Mutations in a minibinder designed against the sulfur carrier protein FdhD

The target is FdhD from Pseudomonadota.

Target sequence: MADHRDEAPEGTRTYALRRLPLTDGGMNLHDVVRTVPLEVPVAIEFGGIGYAVMMATPIDLPDFIAGFAISEGLASLDEIETPAIVMHGGGWIARMPIPARSTERVAQRARTRLSESGCGLCGMDSIAAVLAPLPPLTARPGGDAAAVAHALASLGERQTLGRASGATHIAALCLADGRIVMAREDVGRHNALDKLIGAAAAADLGFADHFVLMSSRCSQELVEKCVRAGIPALVTISAPTSFAVDRAREAGLTLLCLARRDSALVANDPLGLFAP

Starting binder sequence: DREFWEEVAELARRINDLENGKIKYELTQKLFEVMKLAIDAAEGEVDPEEAERRISRLMREIREQLREQEQ

Modelled complex:
């Protein structure tokens, strides 16, 4: 019992906490040991330019920065070069080159944000990002109802951090028959997807005839990251927003949400994969 | 050390919650520089005492601007 100090999976920390039972008025308040995922600052540098400081779980960081470059539209899957990761204590810098054609875009985004007085917008949900047209999806999705059920049934086996801590999101790349071939985890759902995209790029895996399964809610940002990365189908365990559904329909992204062992809501199916 | 990086993480969260995009970007760049100085000093790339002075100044500036934005 007392040997949990540093036995937790990488990317987690163990705490001595107390459980307060709510059904007995707190009479059985008792000590417990709880493992939680780490959330640390990761400074992102593209082409020598400081781009962002992201809060992430510090595992699979080469995949993270590579996927982030792709989902930001700065590089394609076949343009990823080896990232460099540097750390000291609890802080990380992730560095990656980007294609020369994207260097001006990174600098322009920096200049635009610096020159905009009183903007008030932030993150991936800025008005400019929300209104920008998405590239066309060219890859065909794979899967059917049985494949989605198969992937859902096996997802827990791939969620190493989530099993240890219960507080991560997982993104899984699934074949048309529902087998999970790759999975990545993070405290942030967008980070988990970026890690998966980067891992796929490093493995020379495309997304054609596949689908991505995520344990999270479906945000507009997840939809846009999928489309920019060429992911043709997204399945989320939790609910979408109206904006996420509308963006998926605009882009032609196959989208299933509220996916459970016994049902899923088909929010968009432009190719009829889930029609009887 | 652990206390330093925990403060960096707190500042990152507060910066990421800002609605003013210009200020958010400016503070993000300052925090990036803080992190880079700390790591470079640990790697022997910059003088540790110079790095500490610059970090202290940048952190003070970030804290002050965050307080102004959060009022």
């Amino acid at each position: 019992m007392a040997d949990h100090r540093d036995e937790a999976p990488e990317g987690t920390r163990t705490y001595a906490l107390r459980r307060l039972p709510l059904t007995d008025g707190g009479m059985n308040l008792h000590d417990v040991v709880r493992t939680v995922p780490l959330e640390v600052p990761v400074a992102i540098e593209f082409g020598g330019i400081g781009y962002a400081v992201m809060m992430a779980t510090p595992i699979d960081l080469p995949d993270f920065i590579a996927g982030f470059a792709i989902s930001e539209g700065l590089a394609s899957l076949d343009e990823i070069e080896t990232p460099a990761i540097v750390m000291h204590g609890g802080g990380w810098i992730a560095r990656m080159p980007i294609p020369a054609r994207s260097t001006e875009r990174v600098a322009q985004r920096a200049r635009t944000r610096l020159s905009e007085s009183g903007c008030g917008l932030c993150g991936m949900d800025s008005i400019a990002a929300v209104l920008a047209p998405l590239p066309p999806l060219t890859a065909r999705p794979g899967g059917d109802a049985a494949a989605v059920a198969h992937a859902l049934a096996s997802l827990g086996e791939r969620q190493t951090l989530g099993r240890a801590s219960g507080a991560t999101h997982i993104a899984a790349l699934c074949l048309a028959d529902g087998r999970i071939v790759m999975a990545r985890e993070d405290v942030g759902r967008h980070n988990a997807l970026d890690k998966l995209i980067g891992a796929a790029a490093a493995a020379d895996l495309g997304f054609a005839d596949h689908f991505v399964l995520m344990s999270s809610r479906c945000s507009q940002e997840l939809v846009e990251k999928c489309v920019r990365a060429g992911i043709p189908a997204l399945v989320t365990i939790s609910a979408p927003t109206s904006f996420a559904v509308d963006r998926a329909r605009e882009a032609g992204l196959t989208l299933l949400c509220l996916a459970r062992r016994d049902s899923a809501l088909v929010a968009n199916d432009p190719l009829g994969l889930f029609a009887p | 050390d652990r206390e330093f990086w925990e403060e960096v993480a707190e500042l990152a969260r507060r910066i990421n919650d800002l609605e003013n995009g210009k200020i958010k970007y400016e503070l993000t760049q300052k925090l990036f520089e803080v992190m880079k100085l700390a790591i470079d000093a640990a790697e022997g790339e910059v003088d540790p005492e110079e790095a500490e002075r610059r970090i202290s100044r940048l952190m003070r500036e970030i804290r002050e601007q965050l307080r102004e934005q959060e009022q």

Every structure and outcome here reflects a computational prediction of the interface, and none is a laboratory measurement.

The first candidate carries I39T and is predicted to bind less well than the starting design, which remains the reference. I39, in the binder's second helix, rests against target strand residues V86, W92 and I93. With threonine, the complex can no longer be modelled reliably. A shorter side chain bearing a hydroxyl probably suits this nonpolar patch poorly.

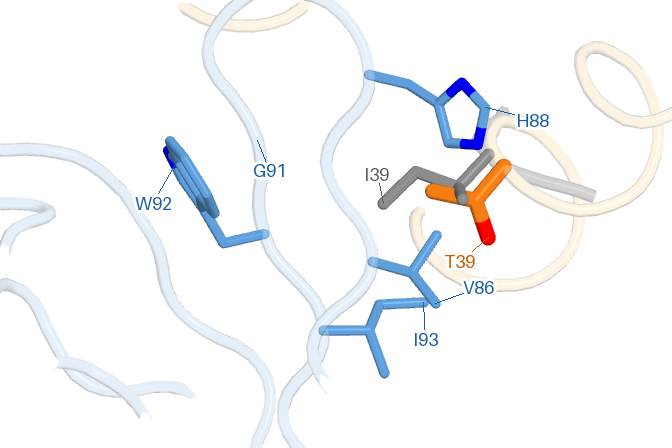
Binder mutation I39T near target V86, W92 and I93, with the old side chain gray, the new one orange and target residues blue. Dashes in these pictures mark polar contacts in a single prediction; the description keeps to bonds found in a majority of the models.

Compared with the reference, G21R has a positive effect on computed binding. G21, early in the second helix, makes no consistent contact, whereas arginine just reaches target M124 and D125. The extra reach may help, as may replacing a flexible glycine within a helix, but such light contacts do not settle the cause. G21R is carried forward.

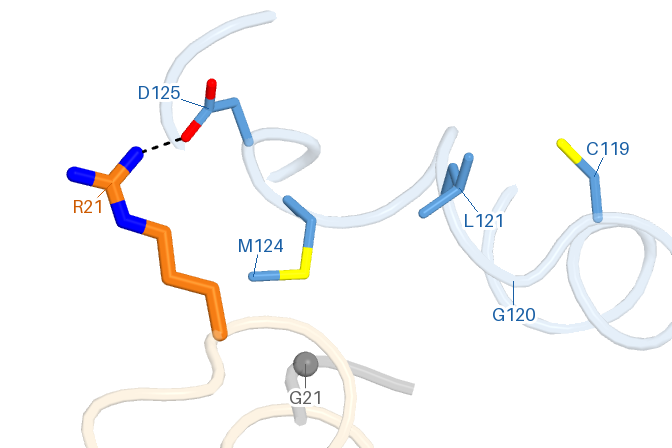
Binder mutation G21R beside target M124 and D125.

In silico, A12V should raise affinity. Alanine at this position in the first helix meets only target M55, while valine lies across V53, M54 and M55. Its additional methyl groups appear to fill space over this hydrophobic strand. The mutation joins the reference.

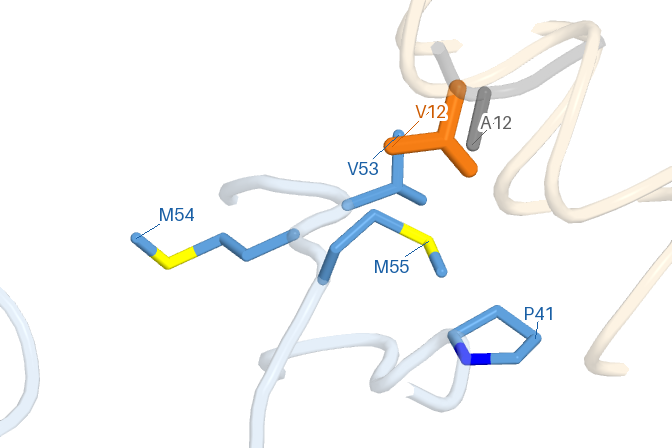
Binder mutation A12V with target V53, M54 and M55.

For R21Y, K22W and F32N together, all in the second helix, the predicted consequence is a large loss. The aromatic residues make closer contacts than their predecessors, Y21 with target I127 and W22 with R113 and E116. N32 hydrogen-bonds to the target backbone at I44 and A52, but gives up the phenylalanine's contacts with A43 and E45. Losing that ring may outweigh the additions, although the mutations cannot be separated. None is kept.

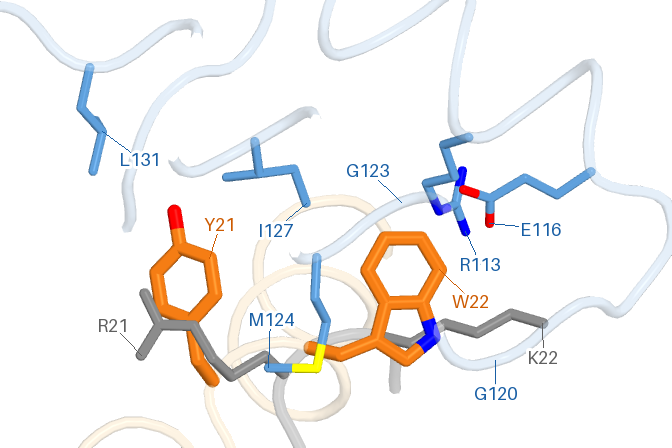
Binder mutations R21Y and K22W near target R113, E116 and I127.

The candidate combining V8I, K22L and A42H is modelled as a much poorer binder and is dropped. In the first helix, I8 meets target P41 as valine does. L22 only grazes L114, replacing the lysine's faint contacts around R113 and E116. H42, late in the second helix, adds a hydrogen bond to target H88, while binder Y25 loses contact with R113. These modest changes do not readily explain so large a decline.

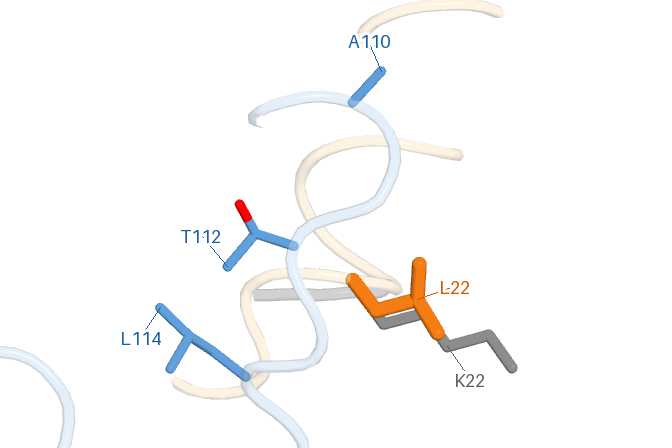
Binder mutation K22L near target A110, T112 and L114, with the old binder laid onto the new pose.

Against the reference, I39V is strongly negative for computed binding. Isoleucine contacts target W92 and I93, but valine retains only I93, and binder Y25 again parts from target R113. Valine is nonpolar and branched like isoleucine, so the result suggests that side-chain length matters here. I39 stays.

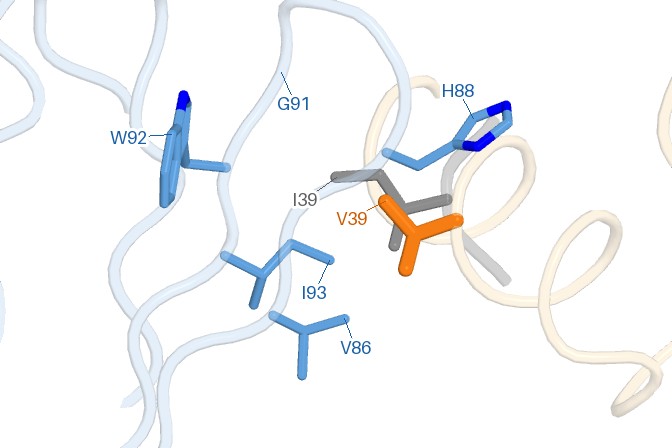
Binder mutation I39V beside target W92 and I93.

M35L is expected to lower affinity sharply and is not adopted. From the middle of the second helix, M35 lies against target P41, V42, A43 and V53. The leucine variant yields no dependable binding arrangement. Both residues are hydrophobic, so shape is the likely difference: unbranched, flexible methionine may settle where forked leucine cannot.

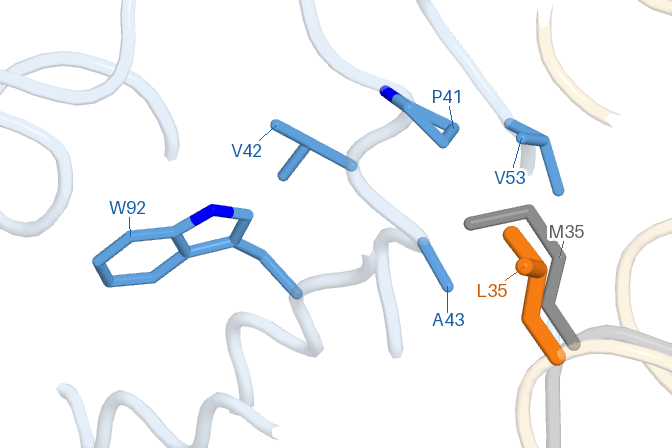
Binder mutation M35L among target P41, V42, A43 and V53.

E43L brings a predicted gain in complex formation. At this position near the end of the second helix, glutamate and leucine both merely brush target V86, so the contacts do not account for the change. An uncharged side chain may simply be easier to accommodate beside a hydrophobic strand. The reference now includes L43.

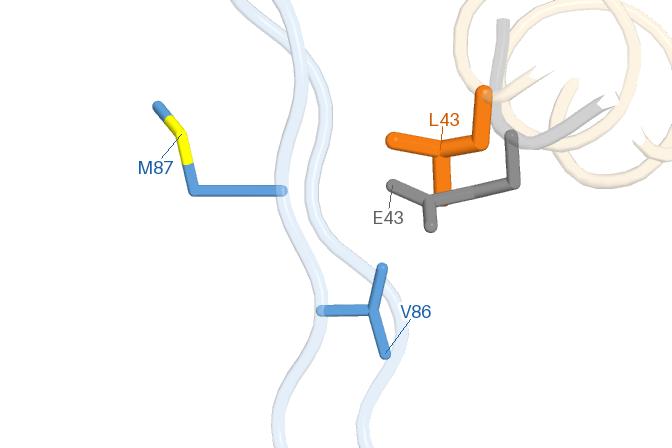
Binder mutation E43L next to target V86 and M87.

The next candidate introduces I39V into this updated reference, and the prediction is an impaired binder. Here isoleucine contacts target H88, W92 and I93, and valine again keeps only I93. The repeated loss of W92 supports the idea that valine is too short. Isoleucine is retained.

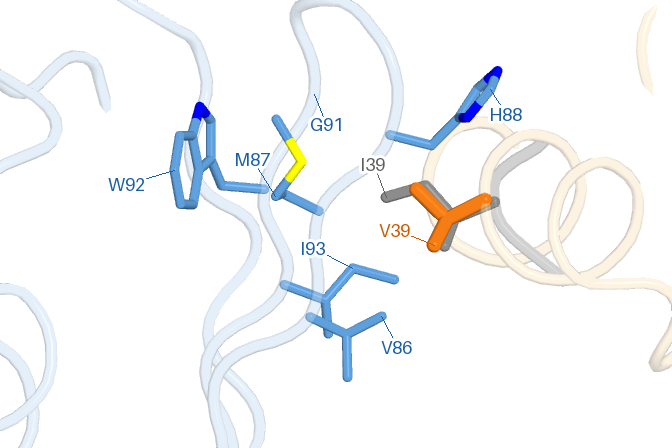
Binder mutation I39V with target H88, W92 and I93.

Computed together, E19S, K24F and A42G are positive for binding. E19, in the loop between the helices, and K24, in the second helix, have no persistent target partners. Their replacements make light contact, S19 with target S126 and F24 with R109. G42 has less contact with H88 than alanine does, but binder L43 now rests on H88 and I39 reaches G91, while Y25 loses A110. Removing the methyl group may let the helix end sit closer, although this candidate cannot apportion credit. All three mutations are carried forward.

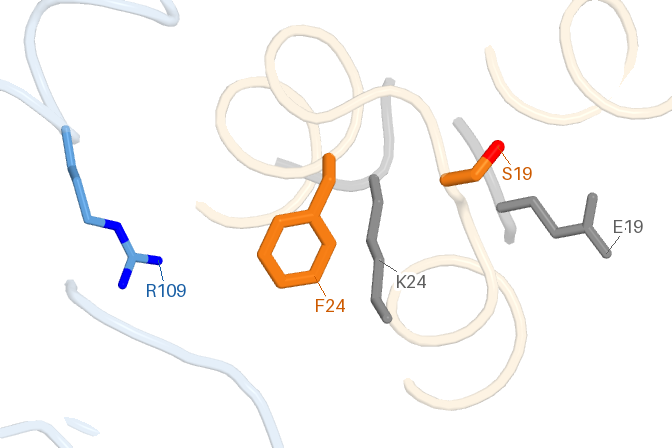
Binder mutations E19S and K24F, shown with target R109.

In silico, the reversion S19E should leave affinity about the same. Serine skims target S126, and glutamate skims D125, S126 and I127. This loop position seems to contribute little with either residue, which points to K24F, A42G or both as the source of the preceding gain. The reference keeps S19.

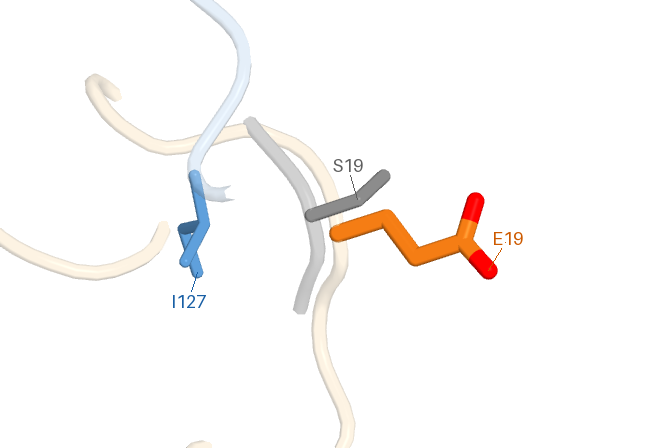
Binder mutation S19E near target I127.

The modelled consequence of L43S is a loss of binding strength. Leucine sits against target H88, whereas serine has no lasting contact. Since leucine also outperforms glutamate, the position appears to favor a sizeable nonpolar side chain, and removing the charge is probably only part of its benefit. L43 stays.

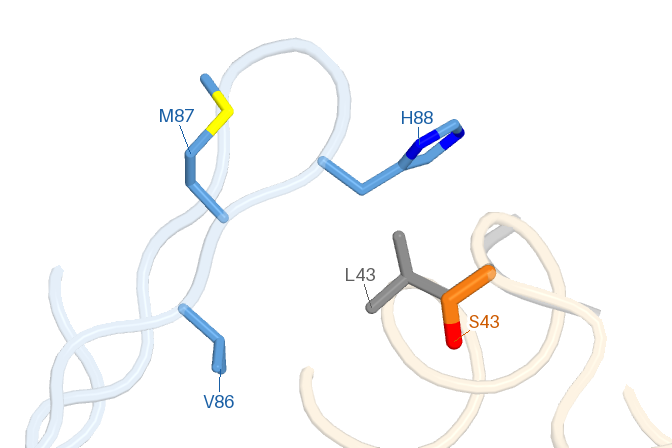
Binder mutation L43S beside target V86, M87 and H88.

The candidate with W5D, A9V and S19Q is predicted to be severely impaired and is discarded. In the reference's first helix, W5 covers target P41, G90 and G91, and A9 meets M55; S19 lies at the edge of S126. The variant cannot be placed on the target with confidence. Replacing a broad ring with a small charged group is a plausible cause, especially as position 19 tolerates glutamate, but crowding by V9 could also contribute.

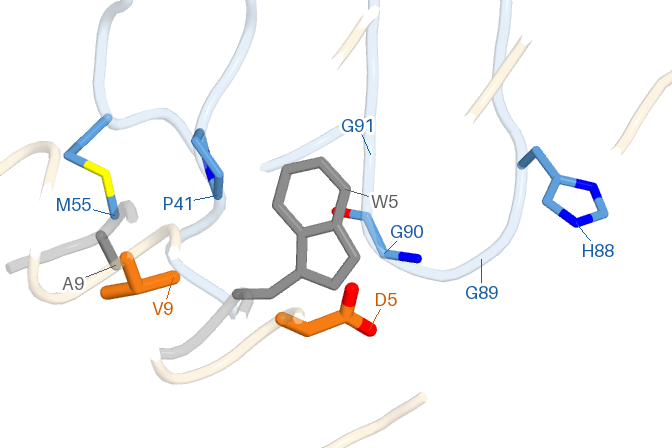
Binder mutations W5D and A9V near target P41, M55, G90 and G91.

Relative to the reference, the combination of R13Y, R21P and I39V is negative for computed binding. In the first helix, Y13 preserves contact with target M55 but exchanges the arginine's salt bridge to target E39 for a hydrogen bond. P21 leaves M124 and only grazes R111. V39 once more loses W92, and binder K36 loses I93. I39V is unfavorable alone in earlier backgrounds, so the cost of the other mutations is uncertain. The reference is unchanged.

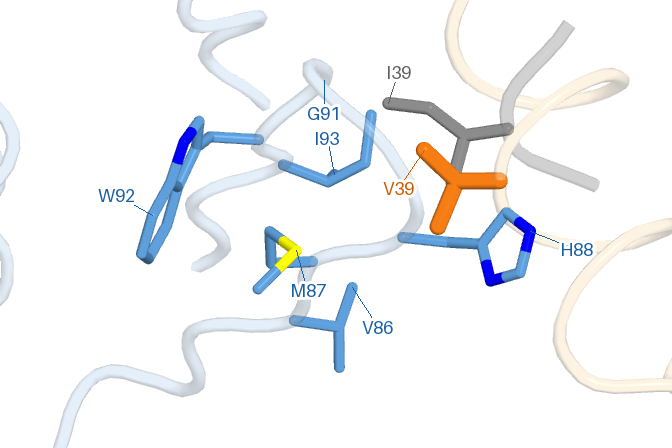
Binder mutation I39V near target H88, G91, W92 and I93.

R21L is not expected to alter affinity appreciably. Arginine lies against target M124, while leucine makes only a glancing contact with L114. Neither the positive charge nor the M124 contact seems essential, which would fit the earlier gain arising from the removal of glycine. R21 remains in the reference.

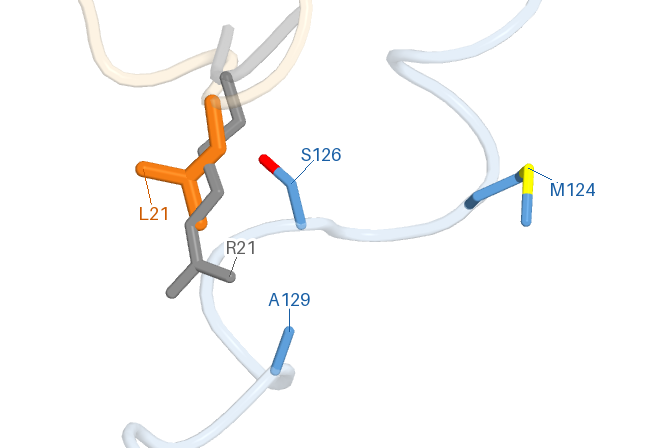
Binder mutation R21L near target M124, S126 and A129.

For V12L, K36R and I39E together, the predicted consequence is a large loss. In the reference, V12 spans target V53 to M55, K36 in the second helix leans on I93 close to the like-charged R95, and I39 contacts H88, G91, W92 and I93. No trustworthy complex emerges for the variant. A charge at position 39 is a likely liability, given the other substitutions there, but L12 may also crowd its site, and R36 retains a positive charge near R95. The mutations are not kept.

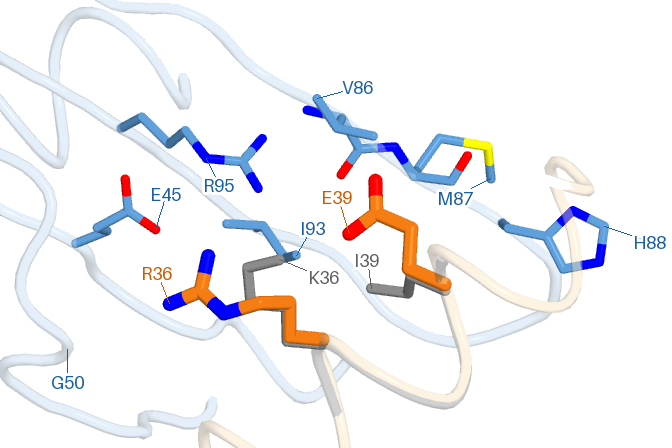
Binder mutations I39E and K36R near target H88, I93 and R95, with the variant laid onto the earlier design's pose.

The best design overall carries A12V, E19S, G21R, K24F, A42G and E43L. It is predicted to bind far better than the starting design, and its interface is modelled with confidence.

Final binder sequence: DREFWEEVAELVRRINDLSNRKIFYELTQKLFEVMKLAIDAGLGEVDPEEAERRISRLMREIREQLREQEQ

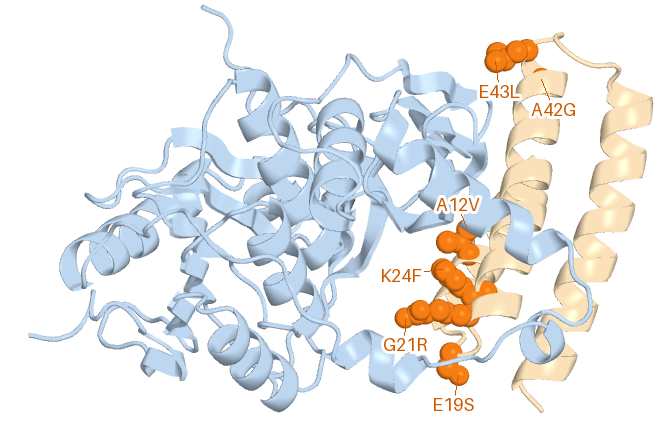
The whole final complex, with the target pale blue, the binder pale orange and side chains that differ from the start as orange spheres.

The predictions favor a binder that covers FdhD's strands with closely fitted nonpolar side chains. The clearest preferences are valine over alanine at binder position 12, against target V53 to M55; methionine over leucine at 35, against P41 to A43 and V53; isoleucine at 39, reaching W92 and I93; and leucine at 43, against H88. The aromatic residues W5, by target P41, G90 and G91, and F32, by A43, E45 and G50, also appear worth keeping, although they are changed only in combinations.

Polar contacts accompany this core in the model. Binder R13 forms a salt bridge with target E39, and binder N16 and Q29 hydrogen-bond to the backbone of V53 and G50, respectively. Binder positions 19 and 21 allow some variety, with arginine favored over glycine at 21, and F24 and G42 are supported only jointly. The predictions argue against shorter or polar residues at 39, glutamate or serine at 43, and the assumption that similar hydrophobic residues are interchangeable. An added hydrogen bond alone is no assurance of better predicted binding to this target.